# Substitutions in a nanobody directed at the PCI domain of eIF3 subunit M

A phenylalanine, set on a helix beside a lysine and an arginine, was the most distinctive residue of the target site, offering an aromatic surface among charged neighbours. The target was the PCI domain of eukaryotic translation initiation factor 3 subunit M from Drosophila erecta, and the binder was a nanobody of 122 residues. Nothing here was measured; every structure and outcome was computed.

Target sequence: LSSKVMIELLGTYTADNACVAREDAMKCIVTALADPNTFLLDPLLALKPVRFLEGDLIHDLLSIFVSEKLPAYVQFYEDHREFVNSQGLNHEQNMKKMRLLTFMQLAESSPEMTFETLTKELQINEDEVEPFVIEVLKTKLVRARLDQANHKVHITSTMH

Starting nanobody: EVQLLESGGGEVQPGGSLRLSCAASGSTTRLGPMSWYRQAPGKQREWVSTIAVKGFAEYAESVKGRFTISRDNAKNTLYLQMSSLRAEDTAVYYCAREEYRSDGTSEPRTYWGQGTLVTVKP

Folding the sequences together gives this model.
Amino acid sequence: LSSKVMIELLGTYTADNACVAREDAMKCIVTALADPNTFLLDPLLALKPVRFLEGDLIHDLLSIFVSEKLPAYVQFYEDHREFVNSQGLNHEQNMKKMRLLTFMQLAESSPEMTFETLTKELQINEDEVEPFVIEVLKTKLVRARLDQANHKVHITSTMH
Amino acid sequence: EVQLLESGGGEVQPGGSLRLSCAASGSTTRLGPMSWYRQAPGKQREWVSTIAVKGFAEYAESVKGRFTISRDNAKNTLYLQMSSLRAEDTAVYYCAREEYRSDGTSEPRTYWGQGTLVTVKP
């Protein structure tokens, strides 16, 4: 079941049954977080069944993916690794997704980024910057140019 | 294990007010959403209201505008302020809480209190 279909199904819950949709809401969040092709996660936070999870670890994790950057996820994993693993989520895949989401946040706020900024924000080595940016470009969520001579990445457009 | 104890029920005239409380106790538990349900004689238990840990709340249509749910997380206590009471509000009111294990597994437990009787005189 795709993340989009699960999000639509959660949206059909009404006030009188949203409070009992806890398991469906948790499954939807886990599926959306684990899906390598789902990047728009903020609509989940508005769904009543998800709002009733406010205060739960799964909601904290979703909030990190929606509005925080990679260091917040790294800290969450250090504090709650047994929880993350128990949900069937993979730390390496979470890191990969959070690096992409963090890059997209940075790209939204700046037309160019130095390799130094990227290594610090994404917690990668300088020799990993080019392969990473190539992977980001494959998503078609951002258009950018690598400027190896100046150790910069120039953002030409972002897709929301 | 969580234990729930309701209080504050009693007899009241139509149009009157009551405030119900539910004290939660037990070993270390993660905070979760808490609910009020009620059961009138001869009827099935019905949902009244639920409040999330951070205060997001929803109400059954029959009580909107008359009942207010709240919680004090530091005291581990749930409240229901009932106003403009009607005869049809007569019921045993139950506190309920879902609790998950700290690792977030899918084996939730729902805890119920013993109930507190609210009687609105006809």

Residues are numbered sequentially along each chain, not by an antibody scheme. In the starting model, T50, A52, F56 and E58 of the binder's CDR2 surrounded that phenylalanine, target F52. R30 in CDR1 rested against target L57, while CDR3 reached target R22, M26 and Q87. Each variant was made from the running best, initially this design.

## E58->Y

The E58->Y variant seemed, in prediction, to bind far less strongly than the running best. Binder E58 had formed a salt bridge with target K48 and touched A15 and F52, whereas the variant could not be placed reliably on the target. Tyrosine is bulkier and uncharged, so losing the partner for the lysine was a plausible cause. Glutamate was retained.

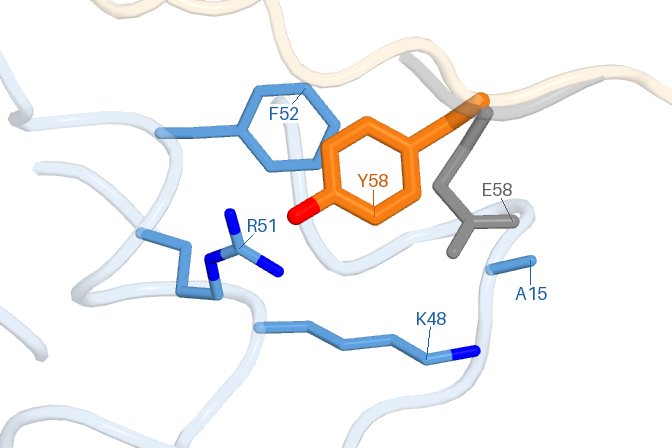
E58->Y on the earlier pose near target A15, K48, R51 and F52, with the old side chain gray, the new one orange and target residues blue. Here and below, any dashes link polar atoms that lie close in one sampled model; the description keeps to bonds found in a majority of the models.

## Y100->F

For Y100->F, predicted binding improved relative to the running best. The CDR3 tyrosine had hydrogen-bonded to target R22 and lain against R22 and M26. Phenylalanine, lacking the hydroxyl, still touched R22 but exchanged M26 for L53, G55 and D56.

Elsewhere, binder R30 gained a salt bridge with target D60, binder K54 gained a backbone hydrogen bond to target E54, and binder V53 moved from target G55 to E54. These gains probably outweighed the lost bond, and the substitution was carried forward.

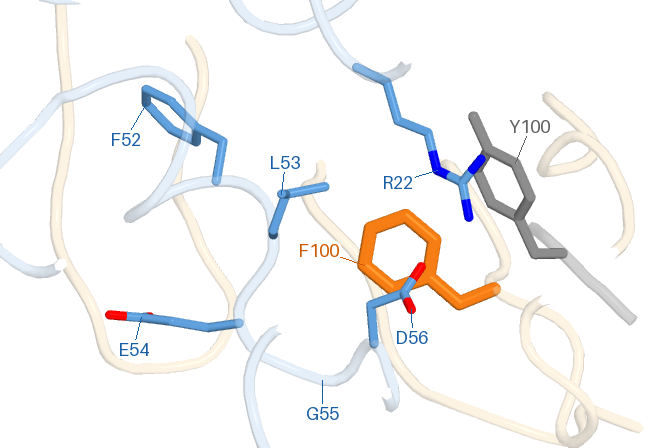
Y100->F, with the old binder laid onto the new pose, beside target R22 and F52 through D56.

## F56->Y + F100->I

Had F56->Y + F100->I been adopted, the running best would have been the better predicted binder. In CDR2, tyrosine kept the contacts with target R51 and F52 but lost K48. In CDR3, isoleucine reached only target R22. Binder P33 also met R22, but the recent gains at binder R30, V53 and K54 were reversed. A branched side chain may have replaced the flat ring poorly, although neither substitution was tested alone. Both were set aside.

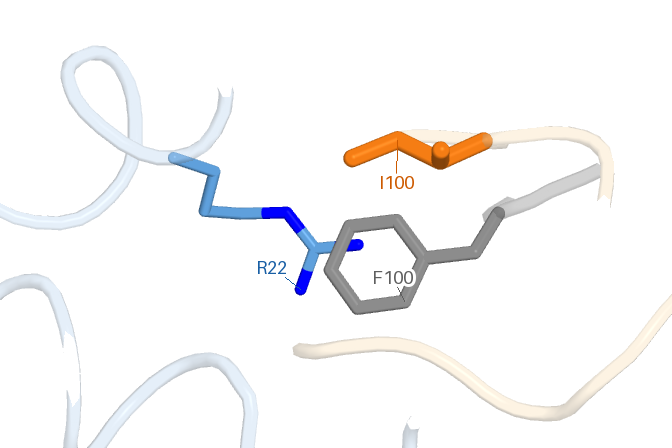
F100->I beside target R22, with the old binder laid onto the new pose.

## R30->L

The R30->L variant appeared in the computation to bind far more weakly than the running best. This CDR1 arginine had paired with target D60, hydrogen-bonded to the backbone of G55 and leaned on L57. With leucine, no dependable arrangement of the complex emerged. Leucine offers a hydrocarbon surface but neither polar interaction, which suggested that the charged tip mattered. Arginine stayed.

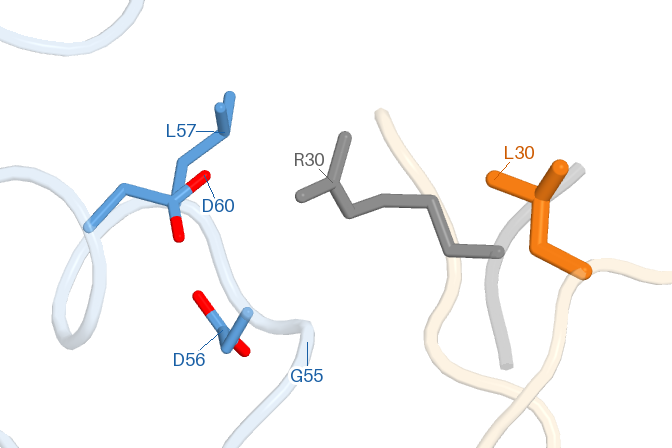
R30->L on the earlier pose, with target G55, D56, L57 and D60.

## T105->I

With T105->I, modelled binding improved greatly over the running best. The CDR3 threonine had made no consistent contact, whereas isoleucine settled against E82, F83 and S86 on a target helix. Its larger, nonpolar side chain presumably covered the surface around F83 better. Binder F100 lost its contact with target R22, but the variant became the running best.

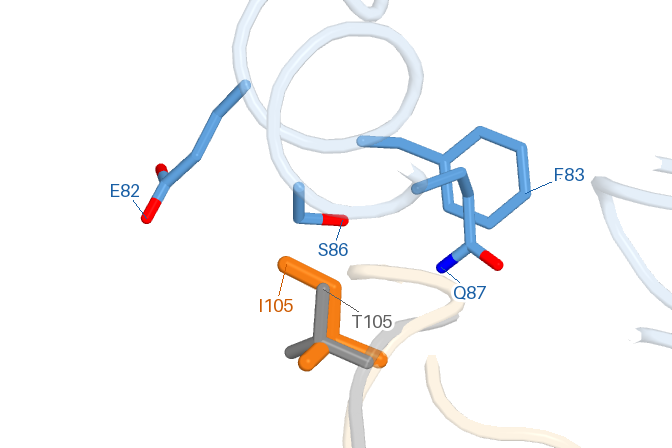
T105->I with target E82, F83, S86 and Q87.

## F56->R

If F56->R had gone ahead, the running best would have been by far the better binder, according to the prediction. The CDR2 ring had lain against target K48, R51 and F52, and the arginine variant had no convincing docked position. A positive charge beside two basic target residues was probably repelled, and the aromatic packing was removed as well. The substitution was dropped.

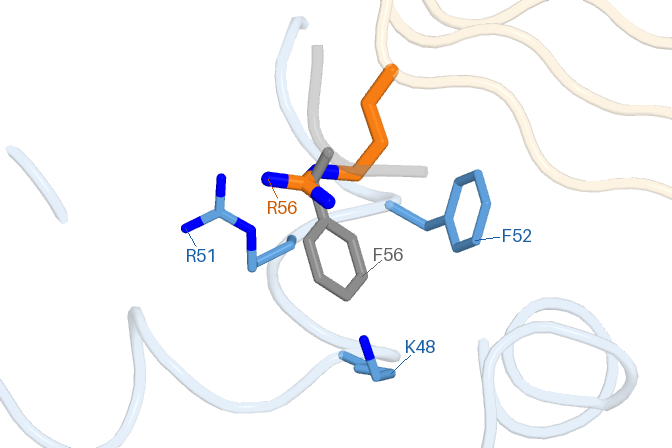
F56->R with target K48, R51 and F52.

## D103->L

It seemed from the model that D103->L bound much less strongly than the running best. The CDR3 aspartate had only grazed target L57 and F83. Leucine instead contacted target M6 and D24, with a backbone hydrogen bond to D24, in a shifted pose. Binder R30 lost its packing against target L57, and binder V53 and K54 lost their packing and hydrogen bond, respectively, with target E54. The new contacts apparently did not repay these losses, and aspartate was kept.

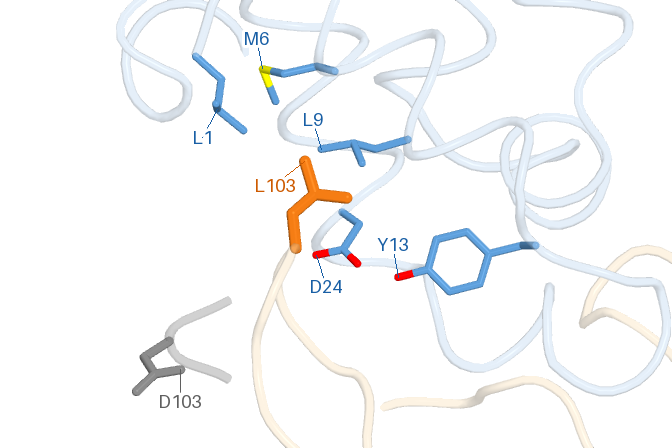
D103->L, with the old binder laid onto the new pose, near target L1, M6, L9, Y13 and D24.

## F56->P

For F56->P, computed binding deteriorated relative to the running best. Proline touched target R51 but no longer reached K48 or F52. Its compact ring probably covered too little of the helix, and it may also have constrained the CDR2 backbone. Phenylalanine remained.

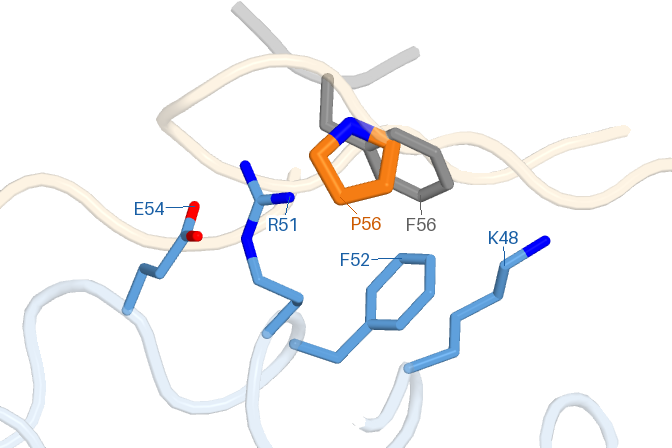
F56->P with target K48, R51, F52 and E54.

## F56->L + I105->Y

Had F56->L + I105->Y been taken up, it would have roughly matched the running best in predicted binding. Leucine preserved the CDR2 contacts with target K48, R51 and F52, while the CDR3 tyrosine kept target S86 but lost E82 and F83. A sizeable aliphatic residue might therefore serve at position 56, although opposing effects of the two substitutions could have cancelled. Neither was carried forward.

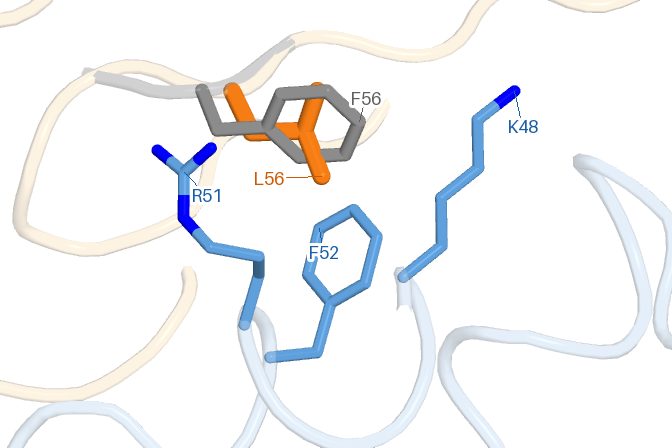
F56->L with target K48, R51 and F52.

## L31->P + E98->I

The L31->P + E98->I variant seemed, as modelled, to bind more strongly than the running best. The contacts did not explain this: position 31 in CDR1 brushed target E54 and G55 both before and after, and position 98 in CDR3 had no stable contact in either form. An effect on loop conformation was possible, but neither substitution could be credited separately. Both entered the running best.

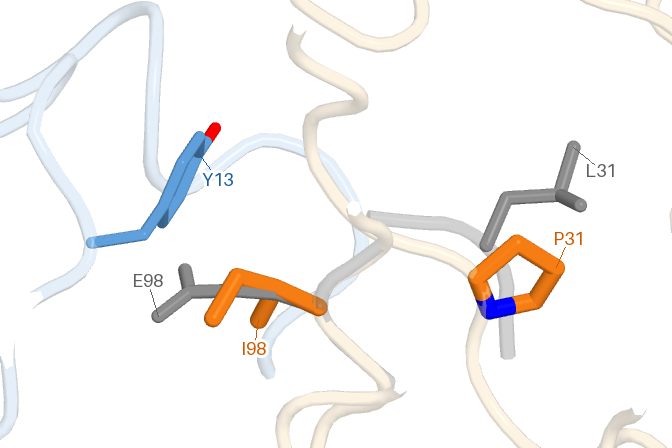
L31->P + E98->I and target Y13, with the old binder laid onto the new pose.

## S35->M

With S35->M, expected binding remained about level with the running best. The CDR1 serine had made no lasting contact, and the longer methionine reached target T14 and A15. This added packing apparently contributed little, perhaps because ordering a flexible side chain has a cost. Serine was retained.

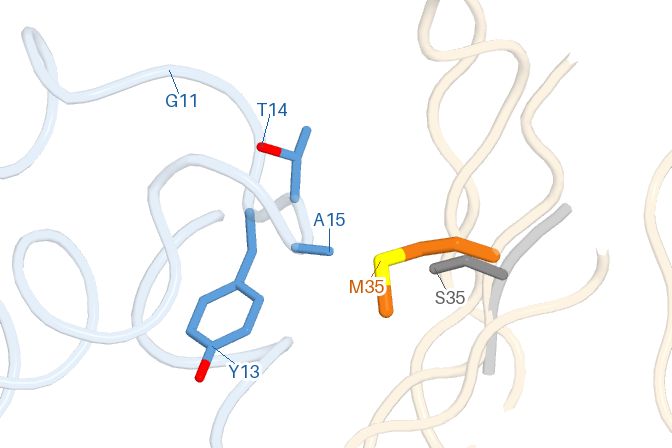
S35->M with target G11, Y13, T14 and A15.

## P108->W

Adopting P108->W would have given a weaker predicted binder than the running best. The CDR3 proline had rested on target R22, and tryptophan added M26, L53 and a hydrogen bond to D56. The pose shifted, with binder T50 meeting target C19 and binder I98 meeting target R22. These gains did not account for the result; accommodating the bulky ring, or losing proline's rigidity, may have cost more. Proline stayed.

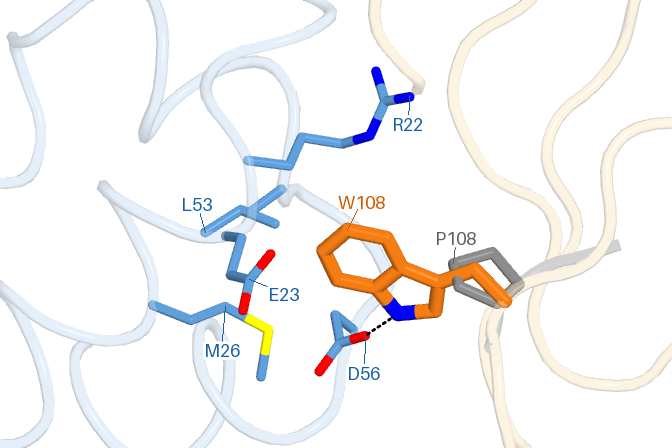
P108->W with target R22, E23, M26, L53 and D56.

## G104->P

The G104->P variant appeared, by prediction, to bind less strongly than the running best. The CDR3 glycine had skimmed target R22, M26, D56, L57, F83 and Q87. In a shifted pose, proline took up target E82 and F83, while binder I105 lost both of these and S86. Binder E107 also approached the like-charged target E23. Proline probably reshaped the loop at its neighbour's expense, and it was not kept.

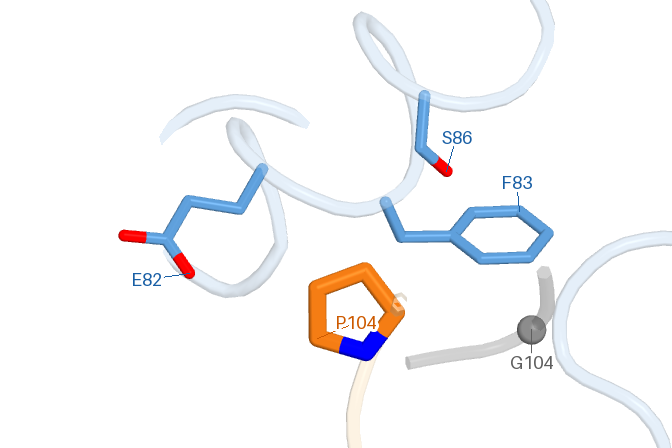
G104->P, with the old binder laid onto the new pose, beside target E82, F83 and S86.

## S102->R

For S102->R, predicted binding was essentially unchanged from the running best. The CDR3 serine had lightly touched target L57, and arginine made only glancing contact with L57 and H80. This seemingly peripheral position gave the new charge no evident partner, and the running best stood.

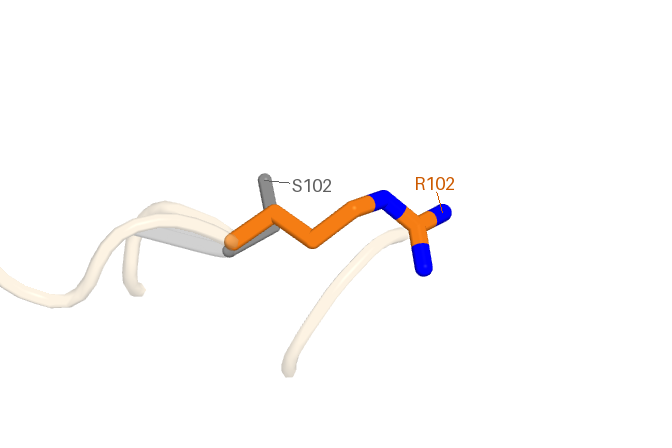
S102->R, with no target residue near enough to be drawn.

## G32->E

Had G32->E been accepted, predicted binding would have fallen far below that of the running best. The CDR1 glycine had just reached target E54, whereas glutamate found no steady contact and the nanobody took a different pose. Repulsion from E54, added bulk or lost backbone freedom could each have contributed. Glycine was retained.

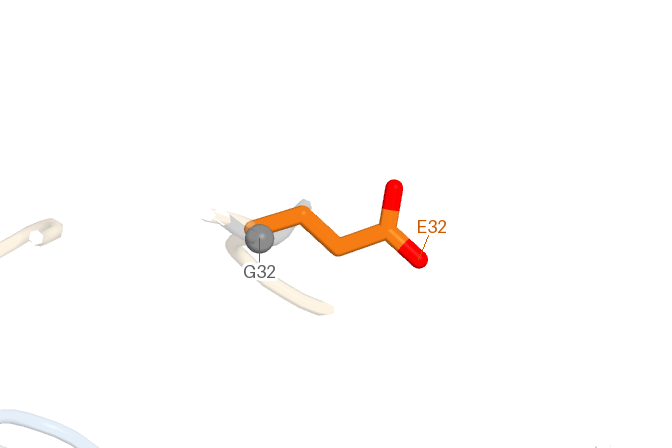
G32->E, with the old binder laid onto the new pose and no target residue near enough to be drawn.

## L31->P + E98->I + Y100->F + T105->I

The best design overall carried these four substitutions. It was predicted to bind far better than the starting nanobody, and its interface was modelled with confidence.

Final nanobody: EVQLLESGGGEVQPGGSLRLSCAASGSTTRPGPMSWYRQAPGKQREWVSTIAVKGFAEYAESVKGRFTISRDNAKNTLYLQMSSLRAEDTAVYYCARIEFRSDGISEPRTYWGQGTLVTVKP

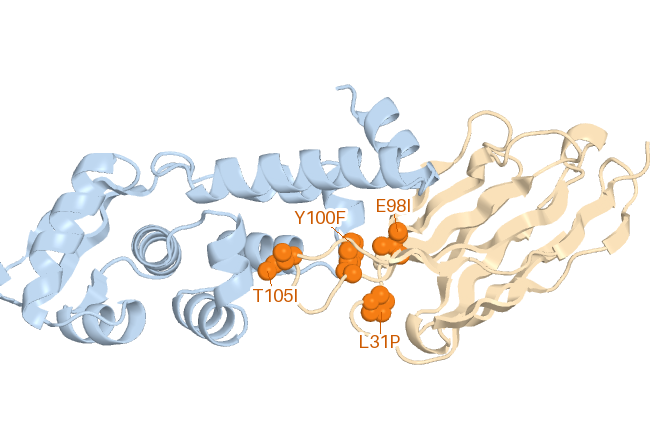
The whole final complex, with the target pale blue, the binder pale orange and side chains that differ from the start as orange spheres.

The predictions favored nonpolar packing supported by salt bridges, from binder E58 to target K48 and from binder R30 to target D60. Binder P33, T50, A52 and F56 gathered around target F52, with position 56 apparently needing a large hydrophobic side chain, and binder V53 and K54 held target E54. In CDR3, phenylalanine was preferred at position 100, against target L53, G55 and D56, and isoleucine at 105, against target E82, F83 and S86. Binder P31 and I98 were favored as a pair, for unresolved reasons.

The same predictions argued against removing either salt bridge, placing a positive charge or proline at position 56, or making binder D103 hydrophobic. They also favored keeping the compact binder residues G32, G104 and P108, whose tested replacements moved the pose and weakened predicted binding even where new contacts formed.